# A nanobody against a PadR-family regulator, mutant by mutant

Let us begin with the starting design, a nanobody that sits against a PadR-family transcriptional regulator from Eubacteriales.

Target: MDNNKSNFRRGSVELMVLYLLSLRDYYGYELTQILKEQTNGVMDIPVGSLYPALYKLIDAGLISDYKMPAGKRLMRVYYHLEASGKKRLELLLKDYRETHEAINNILNYTGDEEIHE

Starting nanobody: QVQLVESGGGSVQAGGSLRLSCAASGNTDILSFMGWFRQAPGKEREGVAALLLIVGRPYYADSVKGRFTVSLDNAKNTVYLQMNSLKPEDTALYYCAARSSGRGPDQLSPDSYEYWGQGTQVTVSA

Folding the sequences together gives this model.
């Protein structure tokens, strides 16, 4: 079931998108391709699923969008990281690193330690 | 408005080391990258090293990899360039530069950078 497999994936989309936009502005299809290719297919998110996430980020003021010509008849919607989005990314990175360490501490617990009263 | 002030330039013999500093002040919250560029007489300005500030990821020109290290002191809003094993061809005016995110070329292209320091001279004698 996609819901069970994607608990970590859904929680990671905001972090990954904000991080990518800290590098430069991208358009929506570009973001889907980078996410899929750079994660070896783990983050294979169709554009139609990514746009609701981008909309939430825009509504929260974390990113903005703008249109640019892409040939004579095409317009692409690019996304730009705002200062508030950079601050959010800092918080998400801190939370990710702390959570990652905590999870690994539990996974490394052997069960040998006695409980003190 | 962002201001960048370089320091640490000077003269050294080949094989020596120098450390450059770049202090950033003003509205620094908008910055995504800080980097180092250099310009030798009669040559175009070229990228040396850059740092993605959010995670401290460095980018280096091939000509300086393994010899130069870029780093950040968040507490002082200061980026450093440690230059080891210096060669005469490293002689140049070194500039600190900074940019926000945006649609631009690679991290070492001068055209991508919005804010510039005045430069500090590095001279390496044979």
């Amino acid at each position: 079931m996609d819901n069970n497999k994607s608990n970590f994936r859904r929680g990671s989309v905001e972090l990954m998108v904000l991080y990518l936009l800290s590098l430069r502005d991208y358009y929506g299809y570009e973001l889907t391709q980078i996410l899929k290719e750079q994660t070896n297919g783990v983050m294979d998110i169709p554009v139609g699923s990514l746009y609701p996430a981008l909309y939430k980020l825009i509504d929260a003021g974390l990113i903005s969008d703008y249109k640019m010509p892409a040939g004579k008849r095409l317009m692409r919607v690019y996304y730009h990281l705002e200062a508030s989005g950079k601050k959010r990314l800092e918080l998400l990175l801190k939370d990710y690193r702390e959570t990652h360490e905590a999870i690994n501490n539990i996974l490394n617990y052997t069960g040998d330690e006695e409980i003190h009263e | 408005q962002v201001q960048l002030v370089e320091s640490g330039g000077g003269s050294v013999q080949a094989g020596g080391s120098l450390r450059l500093s770049c202090a950033a002040s003003g509205n620094t919250d908008i910055l995504s990258f800080m980097g180092w560029f250099r310009q030798a007489p009669g040559k175009e300005r070229e990228g040396v090293a850059a740092l993605l500030l959010i995670v401290g990821r460095p980018y280096y020109a091939d000509s300086v990899k393994g010899r130069f290290t870029v780093s950040l002191d968040n507490a002082k809003n200061t980026v450093y360039l440690q230059m080891n094993s210096l060669k005469p061809e490293d002689t140049a005016l070194y500039y600190c530069a900074a940019r926000s995110s945006g649609r631009g070329p690679d991290q070492l292209s001068p055209d991508s950078y919005e804010y510039w320091g005045q430069g500090t001279q590095v001279t390496v004698s044979a």

Every structure and binding verdict here comes from prediction, and none from experiment. Numbering is sequential along each chain, not by an antibody scheme.

The nanobody's CDR2 covers a largely hydrophobic patch on the target's helices. Its Leu52 rests on Tyr19 and Leu23, Ile54 on Tyr19, Leu89, Glu90 and Leu93, and Val55 on Tyr19 and Leu93, while Arg57 hydrogen-bonds to Tyr19. In CDR1, Phe33 lies against the target's Leu23, the backbones of Asp29 and Leu31 hydrogen-bond to Lys86, and Asp29 forms a salt bridge with Lys87. In CDR3, Ser101 meets the target's Ser22, and Gly102 bonds backbone to backbone with Asp25.

We compare each mutant with the parent sequence, meaning the best design so far. Mutations are always in the nanobody.

## 1. Arg99→Ala

Arg99, in CDR3, only grazes the target's Leu23. Carrying Arg99→Ala, the nanobody is predicted to bind worse than the parent sequence. No reliable pose emerges, and so light a contact hardly explains the loss. Perhaps the arginine helps shape its loop.

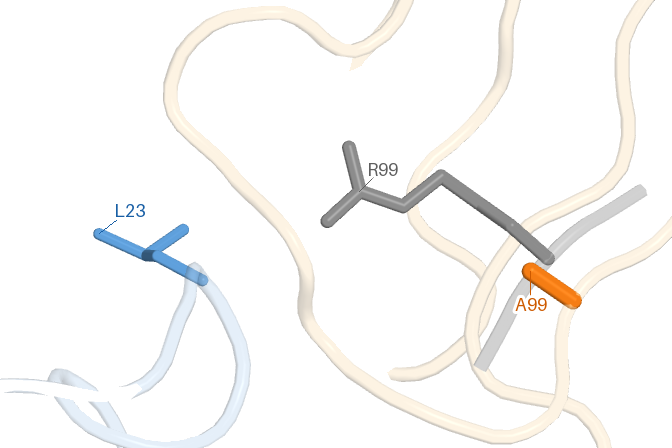
Arg99→Ala beside the target's Leu23, with the old side chain gray, the new one orange and target residues blue. In every panel, a dashed line is a polar contact in that particular model; some don't hold up in repeat predictions, and the text doesn't count them.

## 2. Phe33→Leu

Phe33, in CDR1, presses against the target's Leu23. After Phe33→Leu, predicted binding deteriorates sharply, and the nanobody cannot be placed with confidence. Leucine is still hydrophobic, so this spot probably needs the size or flat face of an aromatic ring.

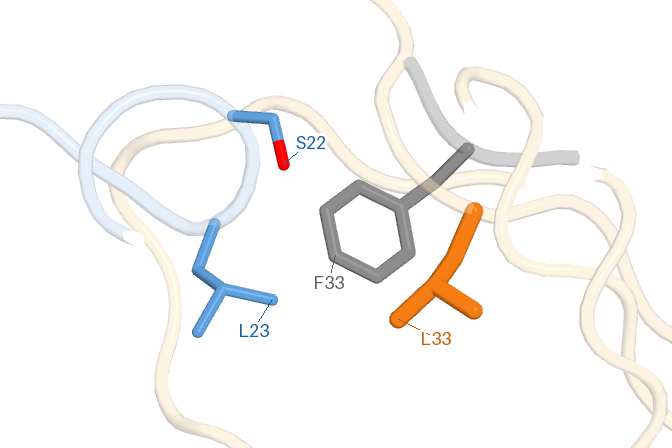
Phe33→Leu near the target's Ser22 and Leu23.

## 3. Ile54→Tyr

Ile54, in CDR2, nestles among the target's Tyr19, Leu89, Glu90 and Leu93. The affinity forecast for Ile54→Tyr is a steep decline from the parent sequence. The binding mode becomes uncertain, plausibly because a long, rigid ring with a polar tip cannot fit where the compact isoleucine does.

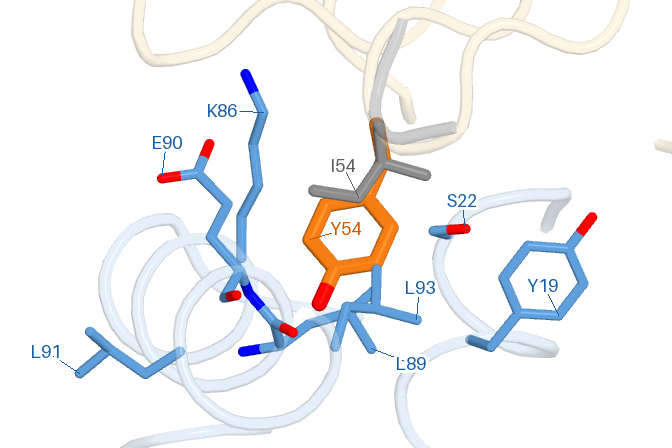
Ile54→Tyr overlaid on the parent's pose, among the target's Tyr19, Leu89, Glu90 and Leu93.

## 4. Arg103→Gly

Arg103, in CDR3, brushes the target's Arg24, Asp25, Tyr66 and Tyr78. Arg103→Gly renders the nanobody a less potent binder in the prediction, with no dependable pose. Several faint contacts may add up, or glycine may leave the loop too mobile.

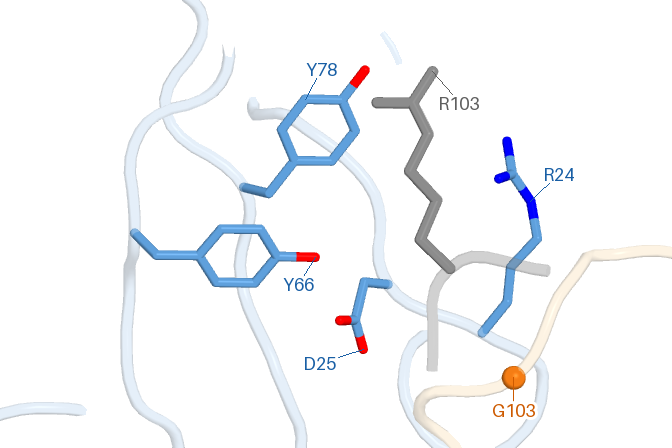
Arg103→Gly overlaid on the parent's pose, with the target's Arg24, Asp25, Tyr66 and Tyr78.

## 5. Asp29→Lys/Ile54→Ala

Asp29 engages the target's Lys86 and Lys87, and Ile54 fills the helical patch. Here we evaluate Asp29→Lys/Ile54→Ala, and the result is a far looser predicted binder than the parent sequence. Its position is unresolved. Lysine would bring positive charge toward two target lysines, and alanine would leave a hollow, so either could be responsible.

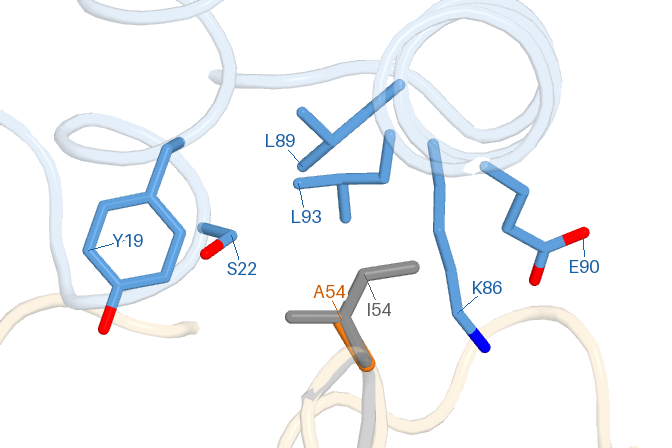
Ile54→Ala overlaid on the parent's pose, facing the target's Tyr19, Leu89, Glu90 and Leu93.

## 6. Arg99→Tyr/Ser101→Asp

Arg99 skims the target's Leu23, while Ser101 leans on Ser22. The nanobody bearing Arg99→Tyr/Ser101→Asp is expected to engage the target much less tightly than the parent sequence does. No convincing complex forms. The new aspartate might be repelled by the target's Asp25, but we cannot separate that from losing the arginine.

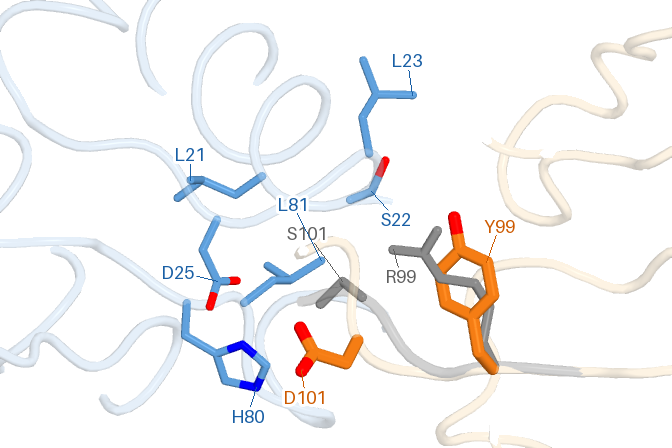
Arg99→Tyr/Ser101→Asp overlaid on the parent's pose, near the target's Ser22, Leu23, Asp25 and His80.

## 7. Ser32→Tyr/Arg99→Leu

Ser32, in CDR1, makes glancing contact with the target's Ser22, as Arg99 does with Leu23. With Ser32→Tyr/Arg99→Leu, the nanobody is predicted to bind far worse than the parent sequence, and its placement is unreliable. Tyrosine may crowd the helix, though this mutant also gives up Arg99.

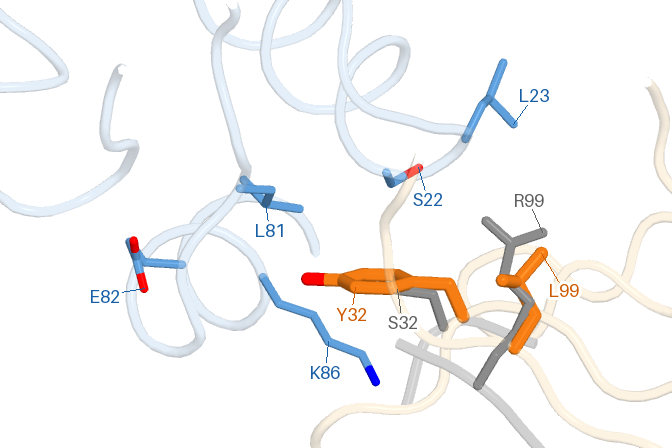
Ser32→Tyr/Arg99→Leu beside the target's Ser22, Leu23 and Lys86.

## 8. Phe33→Ser

We return to Phe33 and its contact with the target's Leu23. Computed binding after Phe33→Ser falls steeply, leaving no trustworthy pose. A small polar side chain presumably cannot cover Leu23. Together with the leucine mutant, this argues for a large ring here.

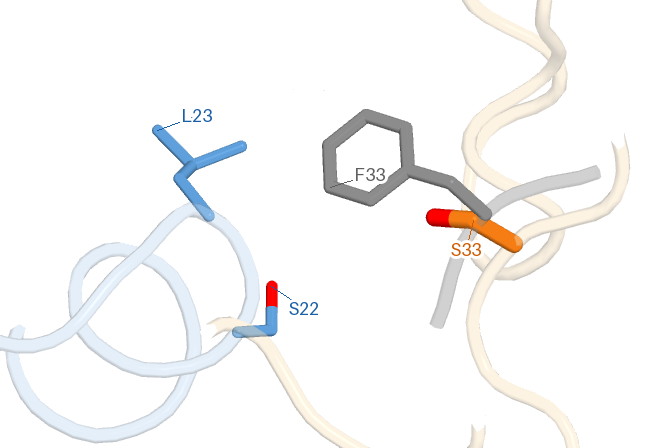
Phe33→Ser next to the target's Ser22 and Leu23.

## 9. Arg99→Ile/Arg103→His

Both arginines touch the target lightly, Arg99 at Leu23 and Arg103 around Asp25, Tyr66 and Tyr78. For Arg99→Ile/Arg103→His, predicted affinity drops far below that of the parent sequence. No clear binding mode remains. Each arginine has already proved costly to remove alone, so their reach or charge may matter more than their contacts suggest.

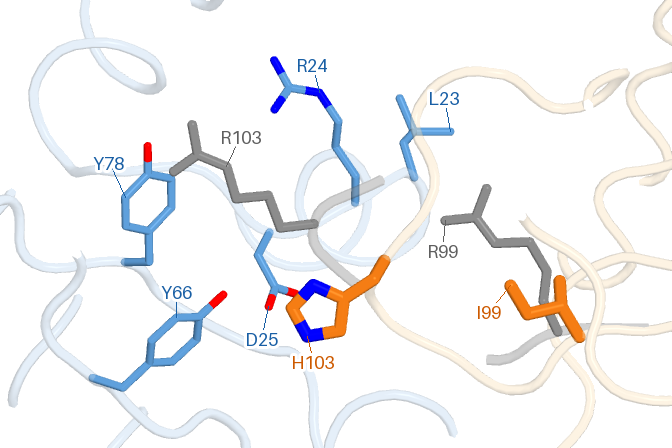
Arg99→Ile/Arg103→His with the target's Leu23, Arg24, Asp25, Tyr66 and Tyr78.

## 10. Asp29→Ala/Ser101→Glu

Asp29 pairs with the target's Lys87 and bonds to Lys86, while Ser101 sits against Ser22. Asp29→Ala/Ser101→Glu makes the nanobody much less potent in predicted binding, and its pose is in doubt. The mutant forfeits a salt bridge and puts an acid near the target's Asp25. Either could hurt.

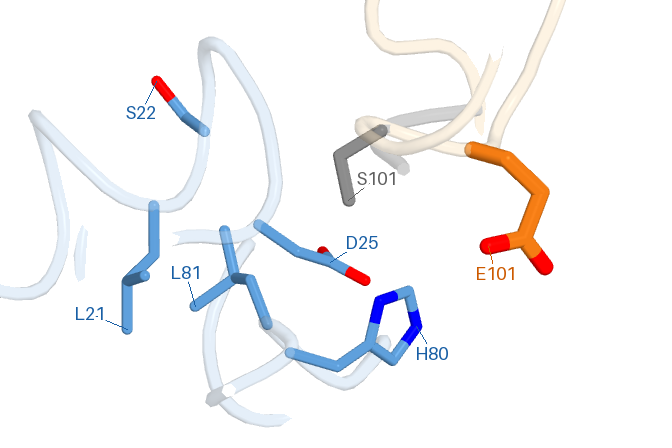
Ser101→Glu near the target's Ser22, Asp25 and His80.

## 11. Ser32→Asn/Pro105→Leu

Ser32 just reaches the target's Ser22, and Pro105, in CDR3, has no lasting target contact. We evaluate Ser32→Asn/Pro105→Leu and obtain a tighter predicted binder than the parent sequence. Both mutations are carried forward.

Asn32 hydrogen-bonds to the backbone of the target's Ser22, and Leu105 lies against Arg24. The nanobody's Ser101 leaves Ser22 to hydrogen-bond with Asp25 and His80, and its Arg103 gains contact with Met68, while Asp29 loses its backbone bond to Lys86. A short amide plausibly suits the helix backbone, and leucine can cover the hydrocarbon stem of an arginine, but neither mutation can be credited alone.

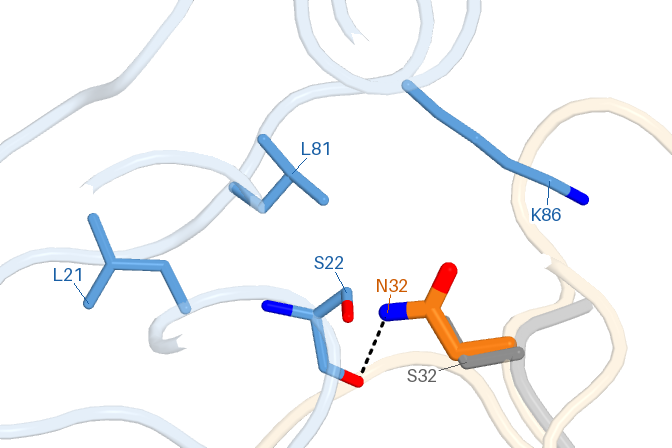
Ser32→Asn beside the target's Leu21, Ser22, Leu81 and Lys86.

## 12. Asn32→Tyr/Gly102→Glu

Asn32 bonds to the backbone of the target's Ser22, and Gly102 to that of Asp25. Bearing Asn32→Tyr/Gly102→Glu, the nanobody is modelled as engaging far less tightly than the new parent sequence. It finds no well-defined pose. Tyrosine would lose the amide's bond, and glutamate could crowd or repel Asp25, so the cause is ambiguous.

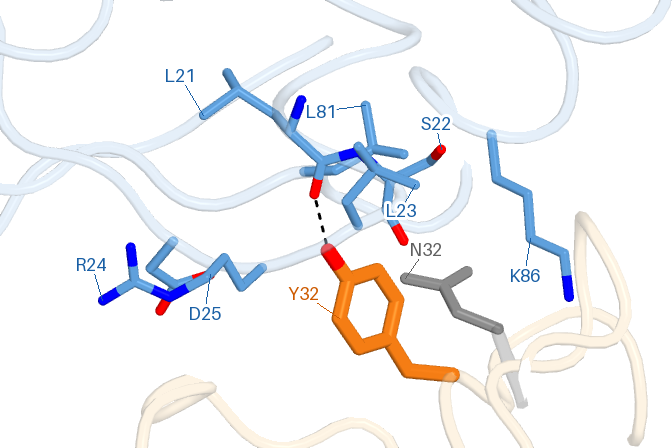
Asn32→Tyr near the target's Ser22, Leu23, Leu81 and Lys86.

## 13. Phe33→Trp/Gly102→Arg

Phe33 covers the target's Leu23, and Gly102 holds the backbone link to Asp25. Carrying Phe33→Trp/Gly102→Arg, the nanobody is predicted to bind much worse than the parent sequence, without a credible pose. Both glycine replacements have now accompanied large losses despite their opposite charges. That suggests little room at position 102, although neither was tested alone.

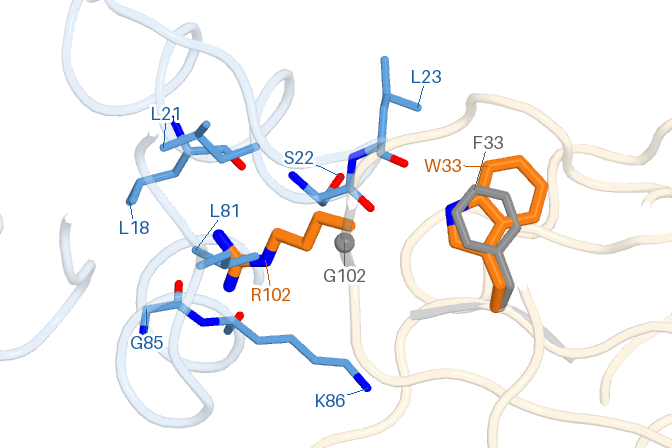
Phe33→Trp/Gly102→Arg overlaid on the parent's pose, near the target's Leu21, Ser22, Leu23 and Lys86.

## 14. Ser101→Gly

Ser101 now rests on the target's Arg24 and hydrogen-bonds to Asp25 and His80. After Ser101→Gly, predicted binding improves, and this mutant becomes the parent sequence. Gly101 only grazes Asp25 and His80, so the contacts do not explain the gain. Glycine may let the loop settle more comfortably, which would also fit the losses in mutants with larger, acidic residues here.

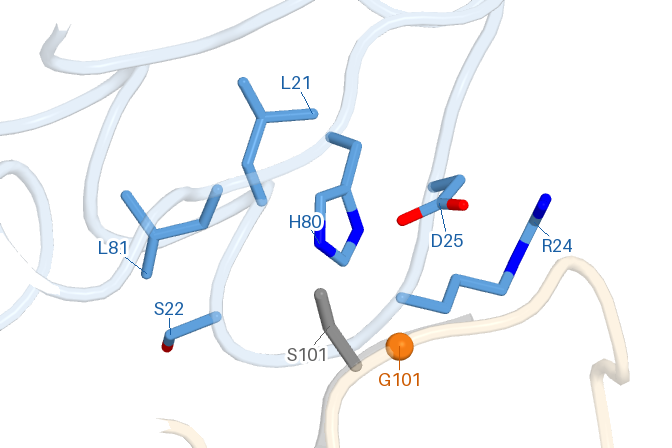
Ser101→Gly with the target's Arg24, Asp25 and His80.

## 15. Thr28→Ser/Phe33→Trp

Thr28, in CDR1, makes faint contact with the target's Lys86, and Phe33 still lies on Leu23. The affinity forecast for Thr28→Ser/Phe33→Trp is an improvement over the parent sequence, and both mutations are kept.

Ser28 has no persistent target contact, while Trp33 hydrogen-bonds to the backbone of Leu23. The nanobody's Arg99 loses a bond it had acquired to that same backbone, and its Arg103 settles against Tyr66. Tryptophan offers both a large ring and a hydrogen-bond donor, a plausible advantage, though Ser28 may contribute. Its presence here also points toward Gly102→Arg as the trouble in mutant 13.

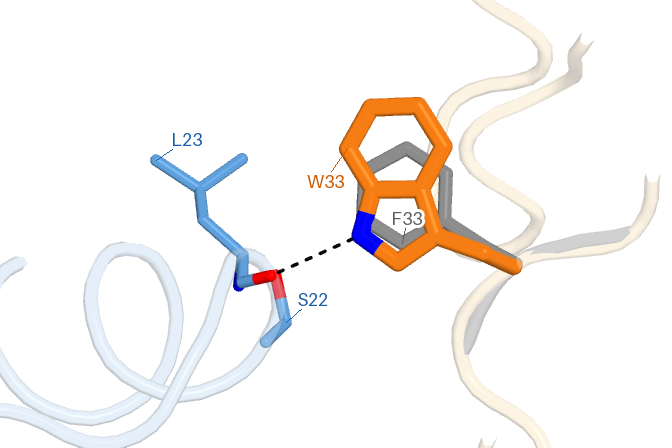
Phe33→Trp beside the target's Ser22 and Leu23.

## What this target wants

The best design carries Thr28→Ser/Ser32→Asn/Phe33→Trp/Ser101→Gly/Pro105→Leu. It is predicted to bind far better than the starting design, with a confidently modelled interface.

Final nanobody: QVQLVESGGGSVQAGGSLRLSCAASGNSDILNWMGWFRQAPGKEREGVAALLLIVGRPYYADSVKGRFTVSLDNAKNTVYLQMNSLKPEDTALYYCAARSGGRGLDQLSPDSYEYWGQGTQVTVSA

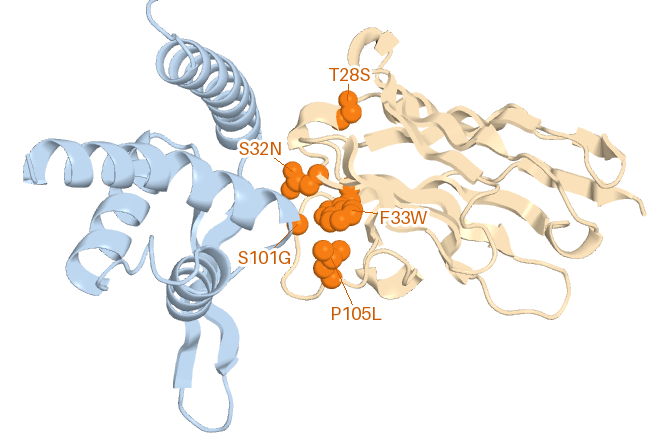
The final complex, with the target pale blue, the nanobody pale orange and side chains that differ from the start shown as orange spheres.

On the target's helical patch, the predictions favor aliphatic side chains from the nanobody's Leu52, Ile54 and Val55, with Arg57 bonding to the target's Tyr19. In CDR1 they favor an acid at 29 facing Lys87, Leu31's backbone bond to Lys86, a modest polar residue at 32 against Ser22, and a large aromatic at 33, where tryptophan can bond to Leu23.

In CDR3 they favor keeping Arg99 and having glycines at 101 and 102, the latter bonding to the target's Asp25. Arg103 ends up bonding to Arg24 and Tyr66 and lying across Tyr66, Met68 and Tyr78, while Leu105 covers Arg24.

The predictions argue against a smaller side chain at 33, tyrosine at 54, and removing either CDR3 arginine. On the weaker evidence of paired mutations, they also discourage losing the acid at 29, tyrosine at 32, alanine at 54, acids at 101 and long side chains at 102.